Scientist: The target is a ParB-like nuclease domain-containing protein from Chryseobacterium.

Target sequence: MVREATVGQAKNWISTELGMQSVKAIDDIAGKLAKNDPFVFSQPIKVVQAEGKTFILNGHHRIEAAIKMGYEGSIPYQRIPASQISQHSGFSNISELLKAFGH

Starting nanobody, numbered sequentially along the chain: DVQLQASGGGSVQAGGSLRLSCVASQNLFSFLFLGWYRQVPGSQRERVALILVELIDYAGSVEGRFTISRDNAKNSIYLQMNNLKPEDSAVYYCRATNVRNYWGQGTQVTVSS

Co-folded model of the target and the binder:
């Protein structure tokens, strides 16, 4: 099921992407947003929800670029079941993810 | 600068069918989202059907009864509504999104028992 978020909602999401390529990756995406390329979000952001928080499993750089640029469009995302996070992240299970981010 | 014109609403008996149309003022390939929404008085507008590039998604209450489609040559989006129920009565709005959201003016669907 495809869900939608605004930047205002997504700015509270917690990144879990280890070894993130920092400024260069974000700046490349921001450049696409500055050219009004709506297909930056053609692949939905993948998240998991646990303990009242939302964790980004895939798409952190796109979220950071959207925040940087003040993106006013809709951000498509999918909620990944906690039992499936190993298929979408470097974490084996939800307990490992929560422990890594102080939860 | 983007205009969406919705049409095809009307009155129908329960079990009937209607087809909604929405014509965009520009090429549909320029949009990330294409969708249909509905709203009854006193409720929030809810999504009924979505096209995200190649992905199609439906609200659970209409799955199997409604079909979203597009005709790129006509810059048009459709909602085929079959086996209509009184609870499907609402104002239906089309939507198209690039970096901005664009909405049609709405078309009333009324399903009588």

Colleague: All structures and binding effects here are computed predictions, not measurements.

Scientist: The first variant mutates the nanobody's CDR2, L to R at position 55 and D to G at 57. L55 packs against the target's V2, and D57 hydrogen-bonds to V2's backbone. What happens?

Colleague: Predicted binding is sharply reduced, with no reliable pose. Arginine puts charge beside a nonpolar side chain, and glycine has no side chain to make the hydrogen bond. Either could be responsible.

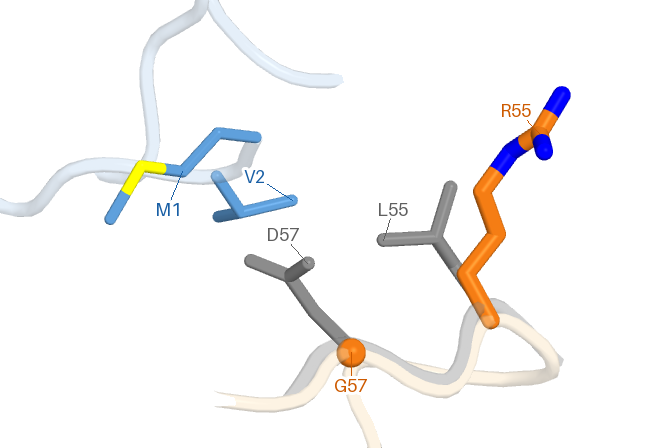
L55R and D57G, overlaid on the earlier pose near target M1 and V2, with old side chains gray, new ones orange and target residues blue. Each close-up shows one of several predicted models, with close polar atoms joined by dashes; the text follows the consensus of the predictions, so the two can differ.

Scientist: What about L to F at 52 with N to Q at 98? L52 lies against the target's P44 and P76, and N98, in CDR3, against its P38.

Colleague: The calculation strongly disfavors the pair and cannot place the nanobody with confidence. Both side chains grow, so crowding against the rigid prolines is possible.

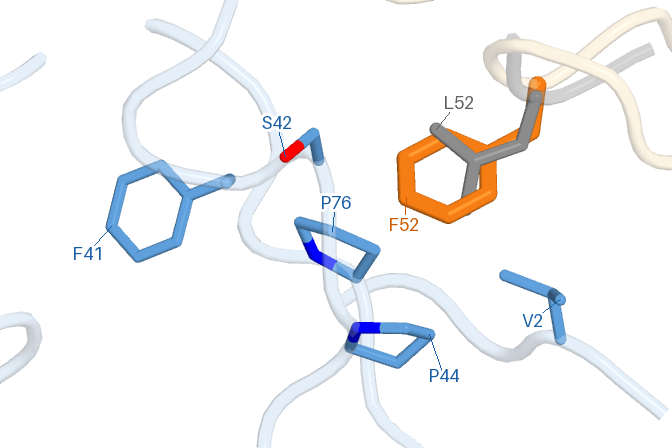
L52F with target V2, F41, S42, P44 and P76.

Scientist: Take L to M at 32 and N to T at 98. L32, in CDR1, packs on the target's P38, F39, F41 and S42, while N98 shares P38.

Colleague: The predicted effect is negative, and the pose is uncertain. Methionine stays hydrophobic, but this largely helical patch may prefer leucine's shape. The threonine could equally be the cause.

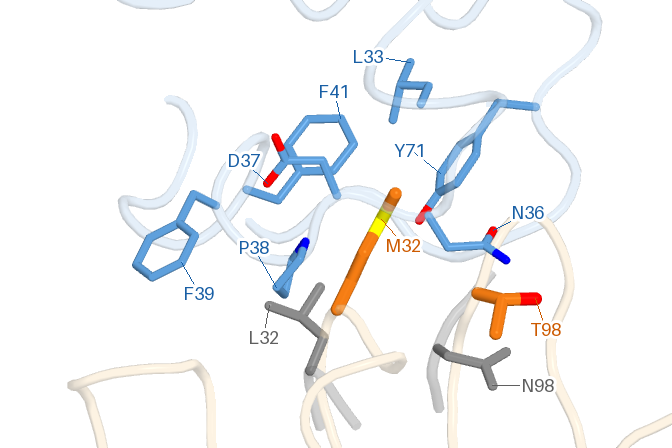
L32M and N98T with target L33, N36, D37, P38, F39, F41 and Y71.

Scientist: Suppose we mutate L to N at 52, beside the target's P44 and P76, and D to N at 57, which bonds to its V2 backbone.

Colleague: That variant is heavily disfavored by the calculation, and no dependable pose emerges. Asparagine can still hydrogen-bond at 57, but at 52 it probably makes a poor partner for nonpolar proline rings.

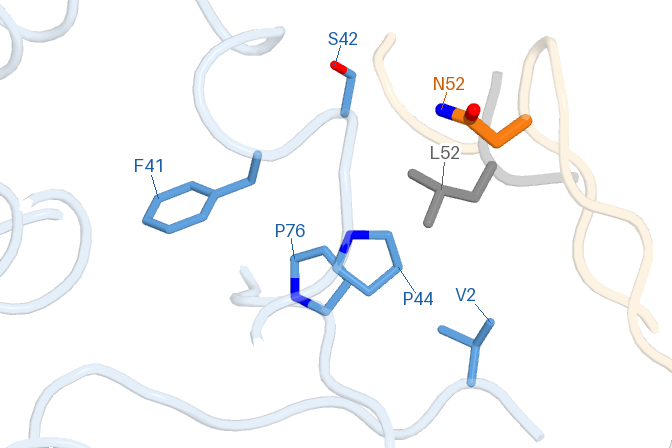
L52N, overlaid on the earlier pose, with target V2, F41, S42, P44 and P76.

Scientist: How about F to W at 33 and R to H at 95? F33 contacts the target's E4, S74 and P76, and R95 forms a salt bridge with E4.

Colleague: Predicted binding is greatly reduced, leaving the placement unresolved. Histidine is shorter than arginine and mostly neutral, so it would likely lose the salt bridge. Tryptophan may also be too bulky.

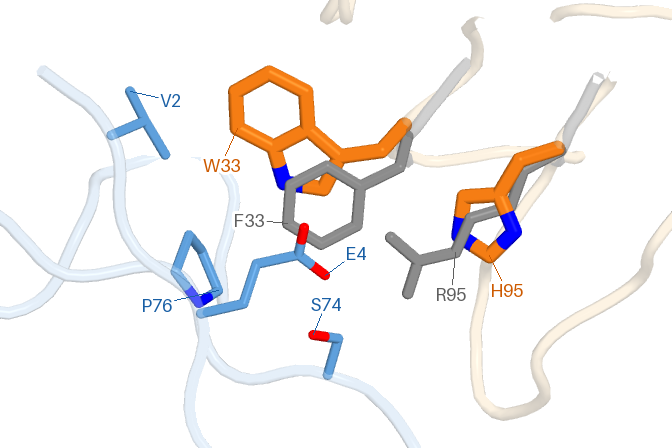
F33W and R95H, overlaid on the earlier pose, with target V2, E4, S74 and P76.

Scientist: Consider L to W at 55 and V to F at 99. L55 rests on the target's V2, and V99, in CDR3, on its N36, P38 and Y71.

Colleague: The predicted effect is strongly negative, without a trustworthy pose. Both sites stay hydrophobic, so one or both may lack room for an aromatic ring.

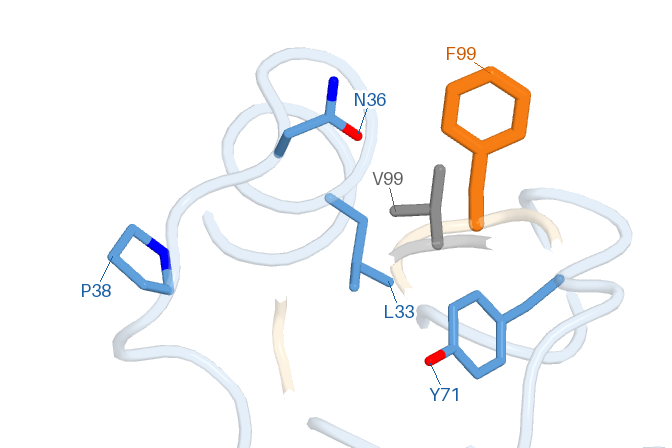
V99F with target L33, N36, P38 and Y71.

Scientist: And F to Y at 29 with L to Q at 52? F29 only grazes the target's F39, while L52 has its contacts with P44 and P76.

Colleague: The calculation disfavors this by a wide margin and settles on no clear pose. Aromatic and polar replacements at 52 have all fared badly, suggesting a need for an aliphatic side chain, though each came with another mutation.

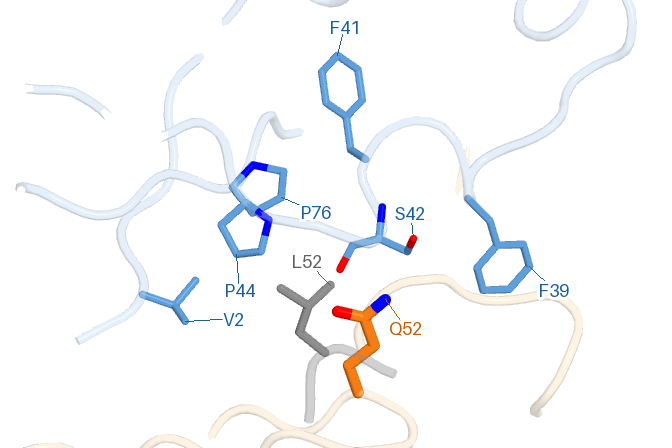
L52Q, overlaid on the earlier pose, with target V2, F39, F41, S42, P44 and P76.

Scientist: Next is L to V at 32 and F to H at 33. L32 covers the target's patch from P38 to S42, and F33 meets its E4, S74 and P76.

Colleague: Predicted binding is much reduced, and the docking is unreliable. Valine may be too short to reach the target's phenylalanines. Histidine adds polarity next door, and its share of the loss is unknown.

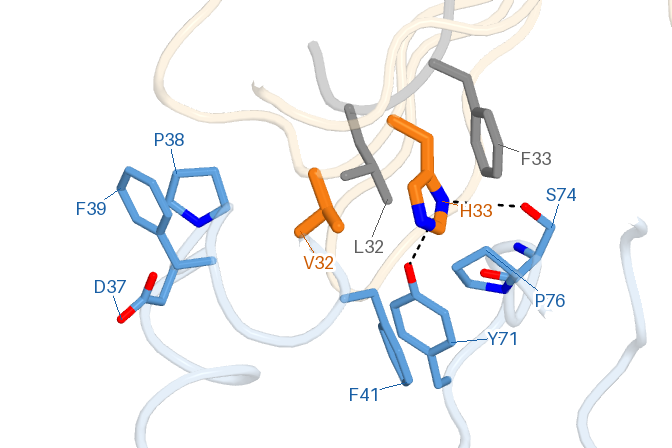
L32V and F33H with target D37, P38, F39, F41, Y71, S74 and P76.

Scientist: What of L to M at 50 and D to Q at 57? L50 packs on the target's V2, and D57 bonds to that residue's backbone.

Colleague: Predicted binding is improved, and this variant becomes the running best. M50 still packs on V2. Q57 keeps the backbone hydrogen bond and adds packing on the target's M1 and V2. Farther away, the nanobody's V99 gains contact with target L33 and backbone-to-backbone hydrogen bonds with E72 and G73, while its F33 leaves P76.

Scientist: Why might glutamine suit that spot?

Colleague: It is longer than aspartate or asparagine, so it may lie along the target's N-terminus while still hydrogen-bonding. But the methionine arrives with it, so neither earns the credit alone.

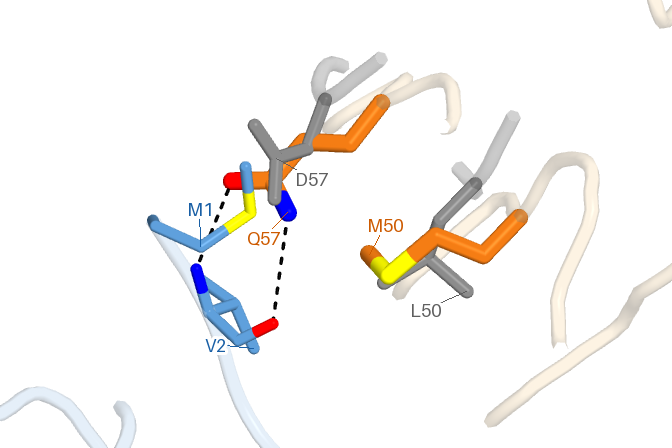
D57Q and L50M with target M1 and V2.

Scientist: With M50 and Q57 carried forward, take V to I at 53 and N to D at 98. V53 sits against the target's F39 and S42, and N98 against its P38.

Colleague: The predicted effect is very negative, with no convincing pose. Isoleucine might overfill a snug contact, or aspartate's charge might be unwelcome near the target's D37 and E72.

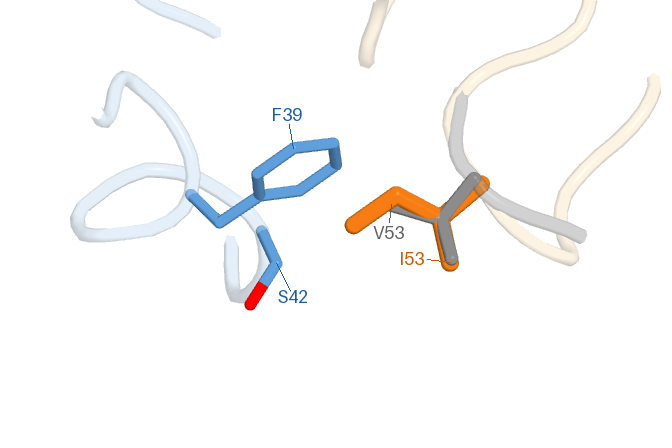
V53I, overlaid on the earlier pose, with target F39 and S42.

Scientist: What if N to D at 98, beside target P38, comes with L to I at 34? The nanobody's L34 has no consistent contact with the target.

Colleague: This pair is strongly disfavored by the calculation, and its pose is doubtful. Suspicion falls on the aspartate shared with the previous variant, although position 34 could matter indirectly through the nanobody's fold.

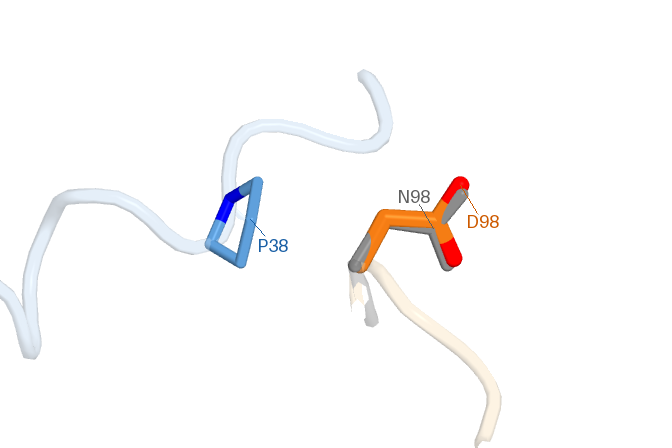
N98D, overlaid on the earlier pose, with target P38.

Scientist: Now F to T at 29 and F to V at 33. F29 brushes the target's F39, and F33 packs against its E4.

Colleague: Predicted binding is greatly improved, making this the running best. T29 still only brushes F39, and V33 has just light contact with E4 and S74. The nanobody's L32 gains the target's P76, and its T97 gains S74. Meanwhile L32 and V99 both leave P38, and V99 also leaves target L33.

Scientist: How could smaller side chains help?

Colleague: Their own contacts don't explain it. Removing bulk may let neighboring residues settle toward the target's S74 and P76, but I can't say which mutation matters more.

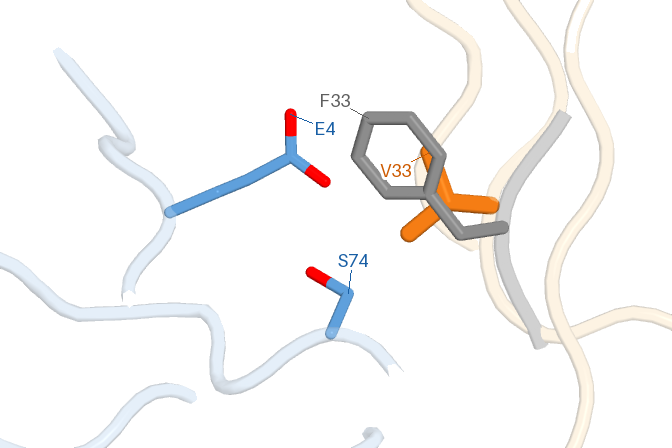
F33V with target E4 and S74.

Scientist: Keeping T29 and V33 too, consider N to M at 98 and R to H at 100. N98 now skims the target's P38, Y71 and G73, and R100 skims its N36, E72 and G73.

Colleague: The calculation disfavors it. M98 packs on P38, H100 hydrogen-bonds to E72, and the nanobody's N101 bonds to E72's backbone, so the new contacts don't account for the loss. Giving up a positive charge near E72 might contribute.

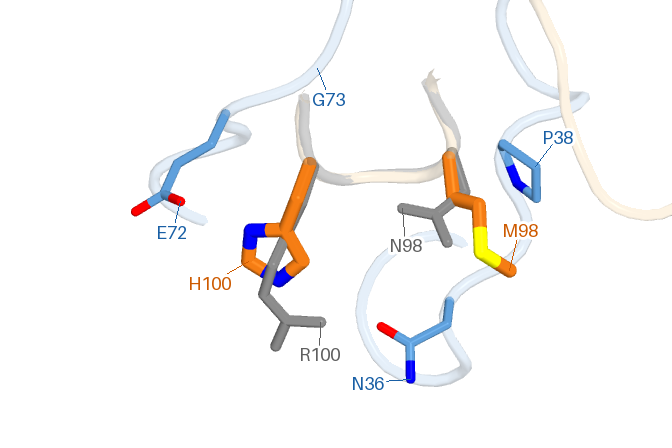
N98M and R100H with target N36, P38, E72 and G73.

Scientist: How does S to Y at 30 fare with N to V at 98? S30 lightly touches the target's P38 and F39, and N98 is at the edge of its P38, Y71 and G73.

Colleague: Predicted binding is substantially reduced, with no secure placement. Tyrosine may crowd the target's helix, or valine may disturb CDR3, since asparagine can adopt backbone shapes that beta-branched residues resist.

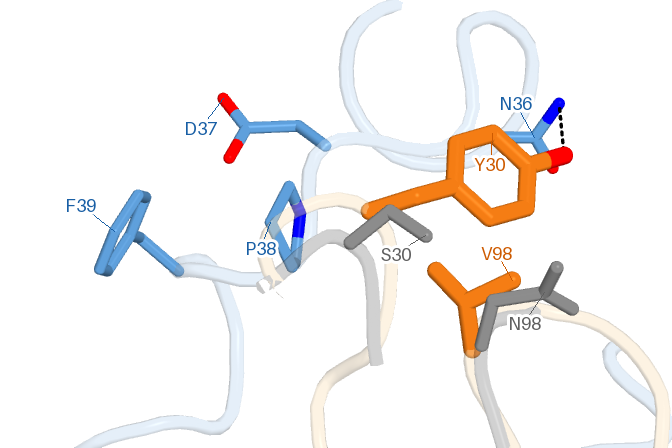
N98V and S30Y with target N36, D37, P38 and F39.

Scientist: Then V to D at 33 and N to T at 98? V33 just reaches the target's E4 and S74, and N98 has those same light contacts.

Colleague: The predicted effect is large and negative, and the pose is unclear. Aspartate would put a negative charge near E4, which probably repels it. The threonine may contribute as well.

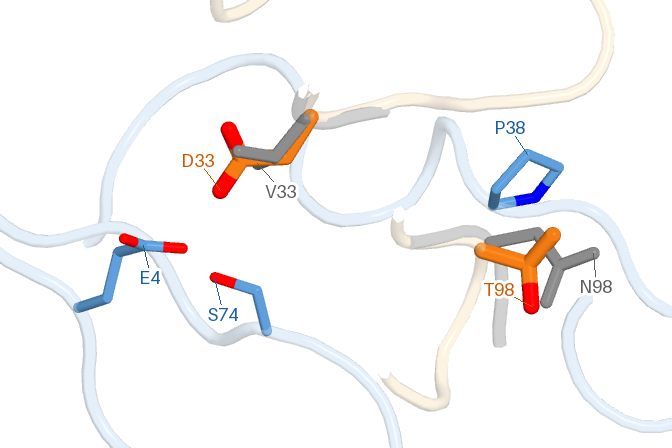
V33D and N98T, overlaid on the earlier pose, with target E4, P38 and S74.

Scientist: What about F to Y at 31 and L to P at 32? F31 makes glancing contact with the target's F39, and L32 now packs on its F39, F41, S42 and P76.

Colleague: The calculation heavily disfavors this variant and finds no firm pose. Proline has less reach than leucine and constrains the backbone, so it could undo both the packing and CDR1's shape. The tyrosine's role can't be separated.

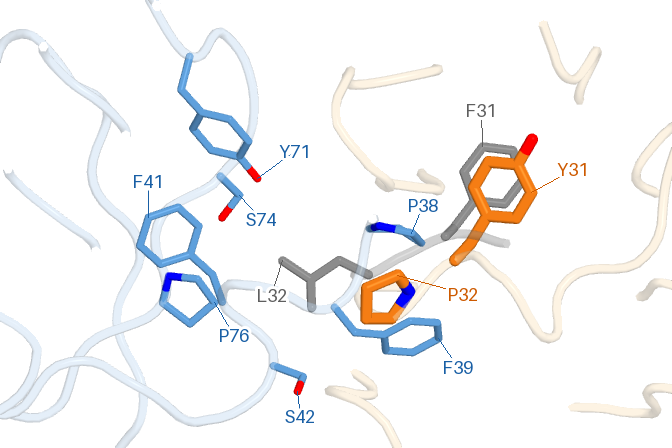
L32P and F31Y with target P38, F39, F41, S42, Y71, S74 and P76.

Scientist: And L to T at 32 with M to A at 50? L32 sits in that same target patch, and M50 lies against the target's V2.

Colleague: Predicted binding is severely reduced, with no credible pose. Both mutations shorten side chains, probably leaving gaps at separate hydrophobic contacts.

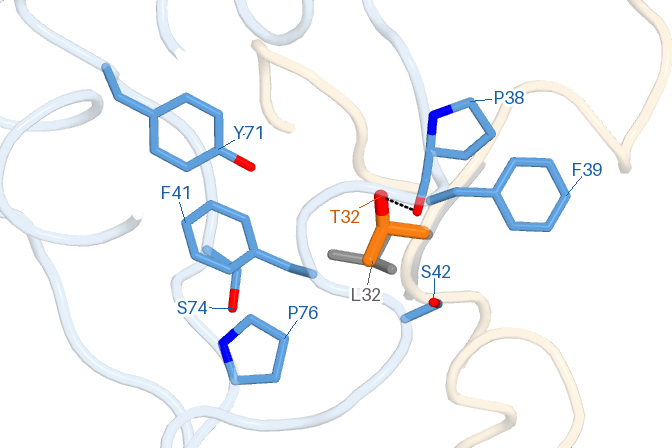
L32T with target P38, F39, F41, S42, Y71, S74 and P76.

Scientist: Which design is best overall?

Colleague: The one with F to T at 29, F to V at 33, L to M at 50 and D to Q at 57. The calculation strongly favors it over the start and models its interface with confidence.

Final sequence: DVQLQASGGGSVQAGGSLRLSCVASQNLTSFLVLGWYRQVPGSQRERVAMILVELIQYAGSVEGRFTISRDNAKNSIYLQMNNLKPEDSAVYYCRATNVRNYWGQGTQVTVSS

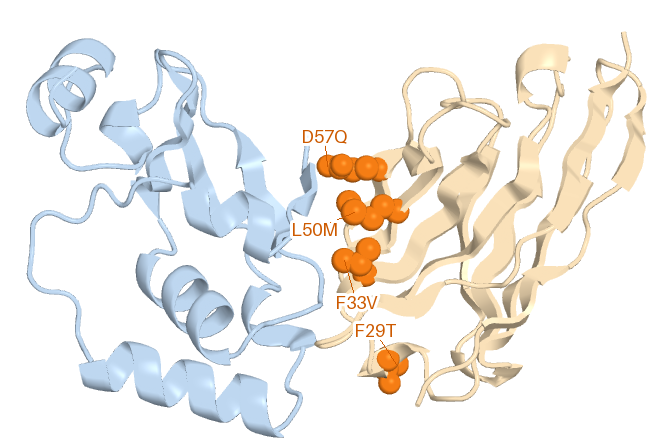
The final complex, with the target pale blue, the nanobody pale orange and side chains that differ from the start as orange spheres.

Scientist: So what does this target want from a binder?

Colleague: The predictions favor aliphatic packing around a polar anchor. The nanobody's L32, L52 and V53 cover the target's F39, F41, S42 and P76. Its M50 and L55 pack on V2, while the long, neutral Q57 contacts M1 and V2 and bonds to V2's backbone. The target's E4 is held by salt bridges from R95 and framework R47, plus a hydrogen bond from framework Y37, and R47 also bonds to V2's backbone. In CDR3, T97 packs on target S74, and the compact V99 fits against N36 and Y71 while bonding through its backbone to E72 and G73. Small, uncharged residues are favored together at 29 and 33.

Scientist: And what should a design avoid?

Colleague: The predictions disfavor replacing L32, L52 or N98, putting large aromatics at 55 or 99, losing the positive charge at 95, and adding negative charge at 33 or 98. Every variant carries two mutations, so these single-position preferences remain inferences.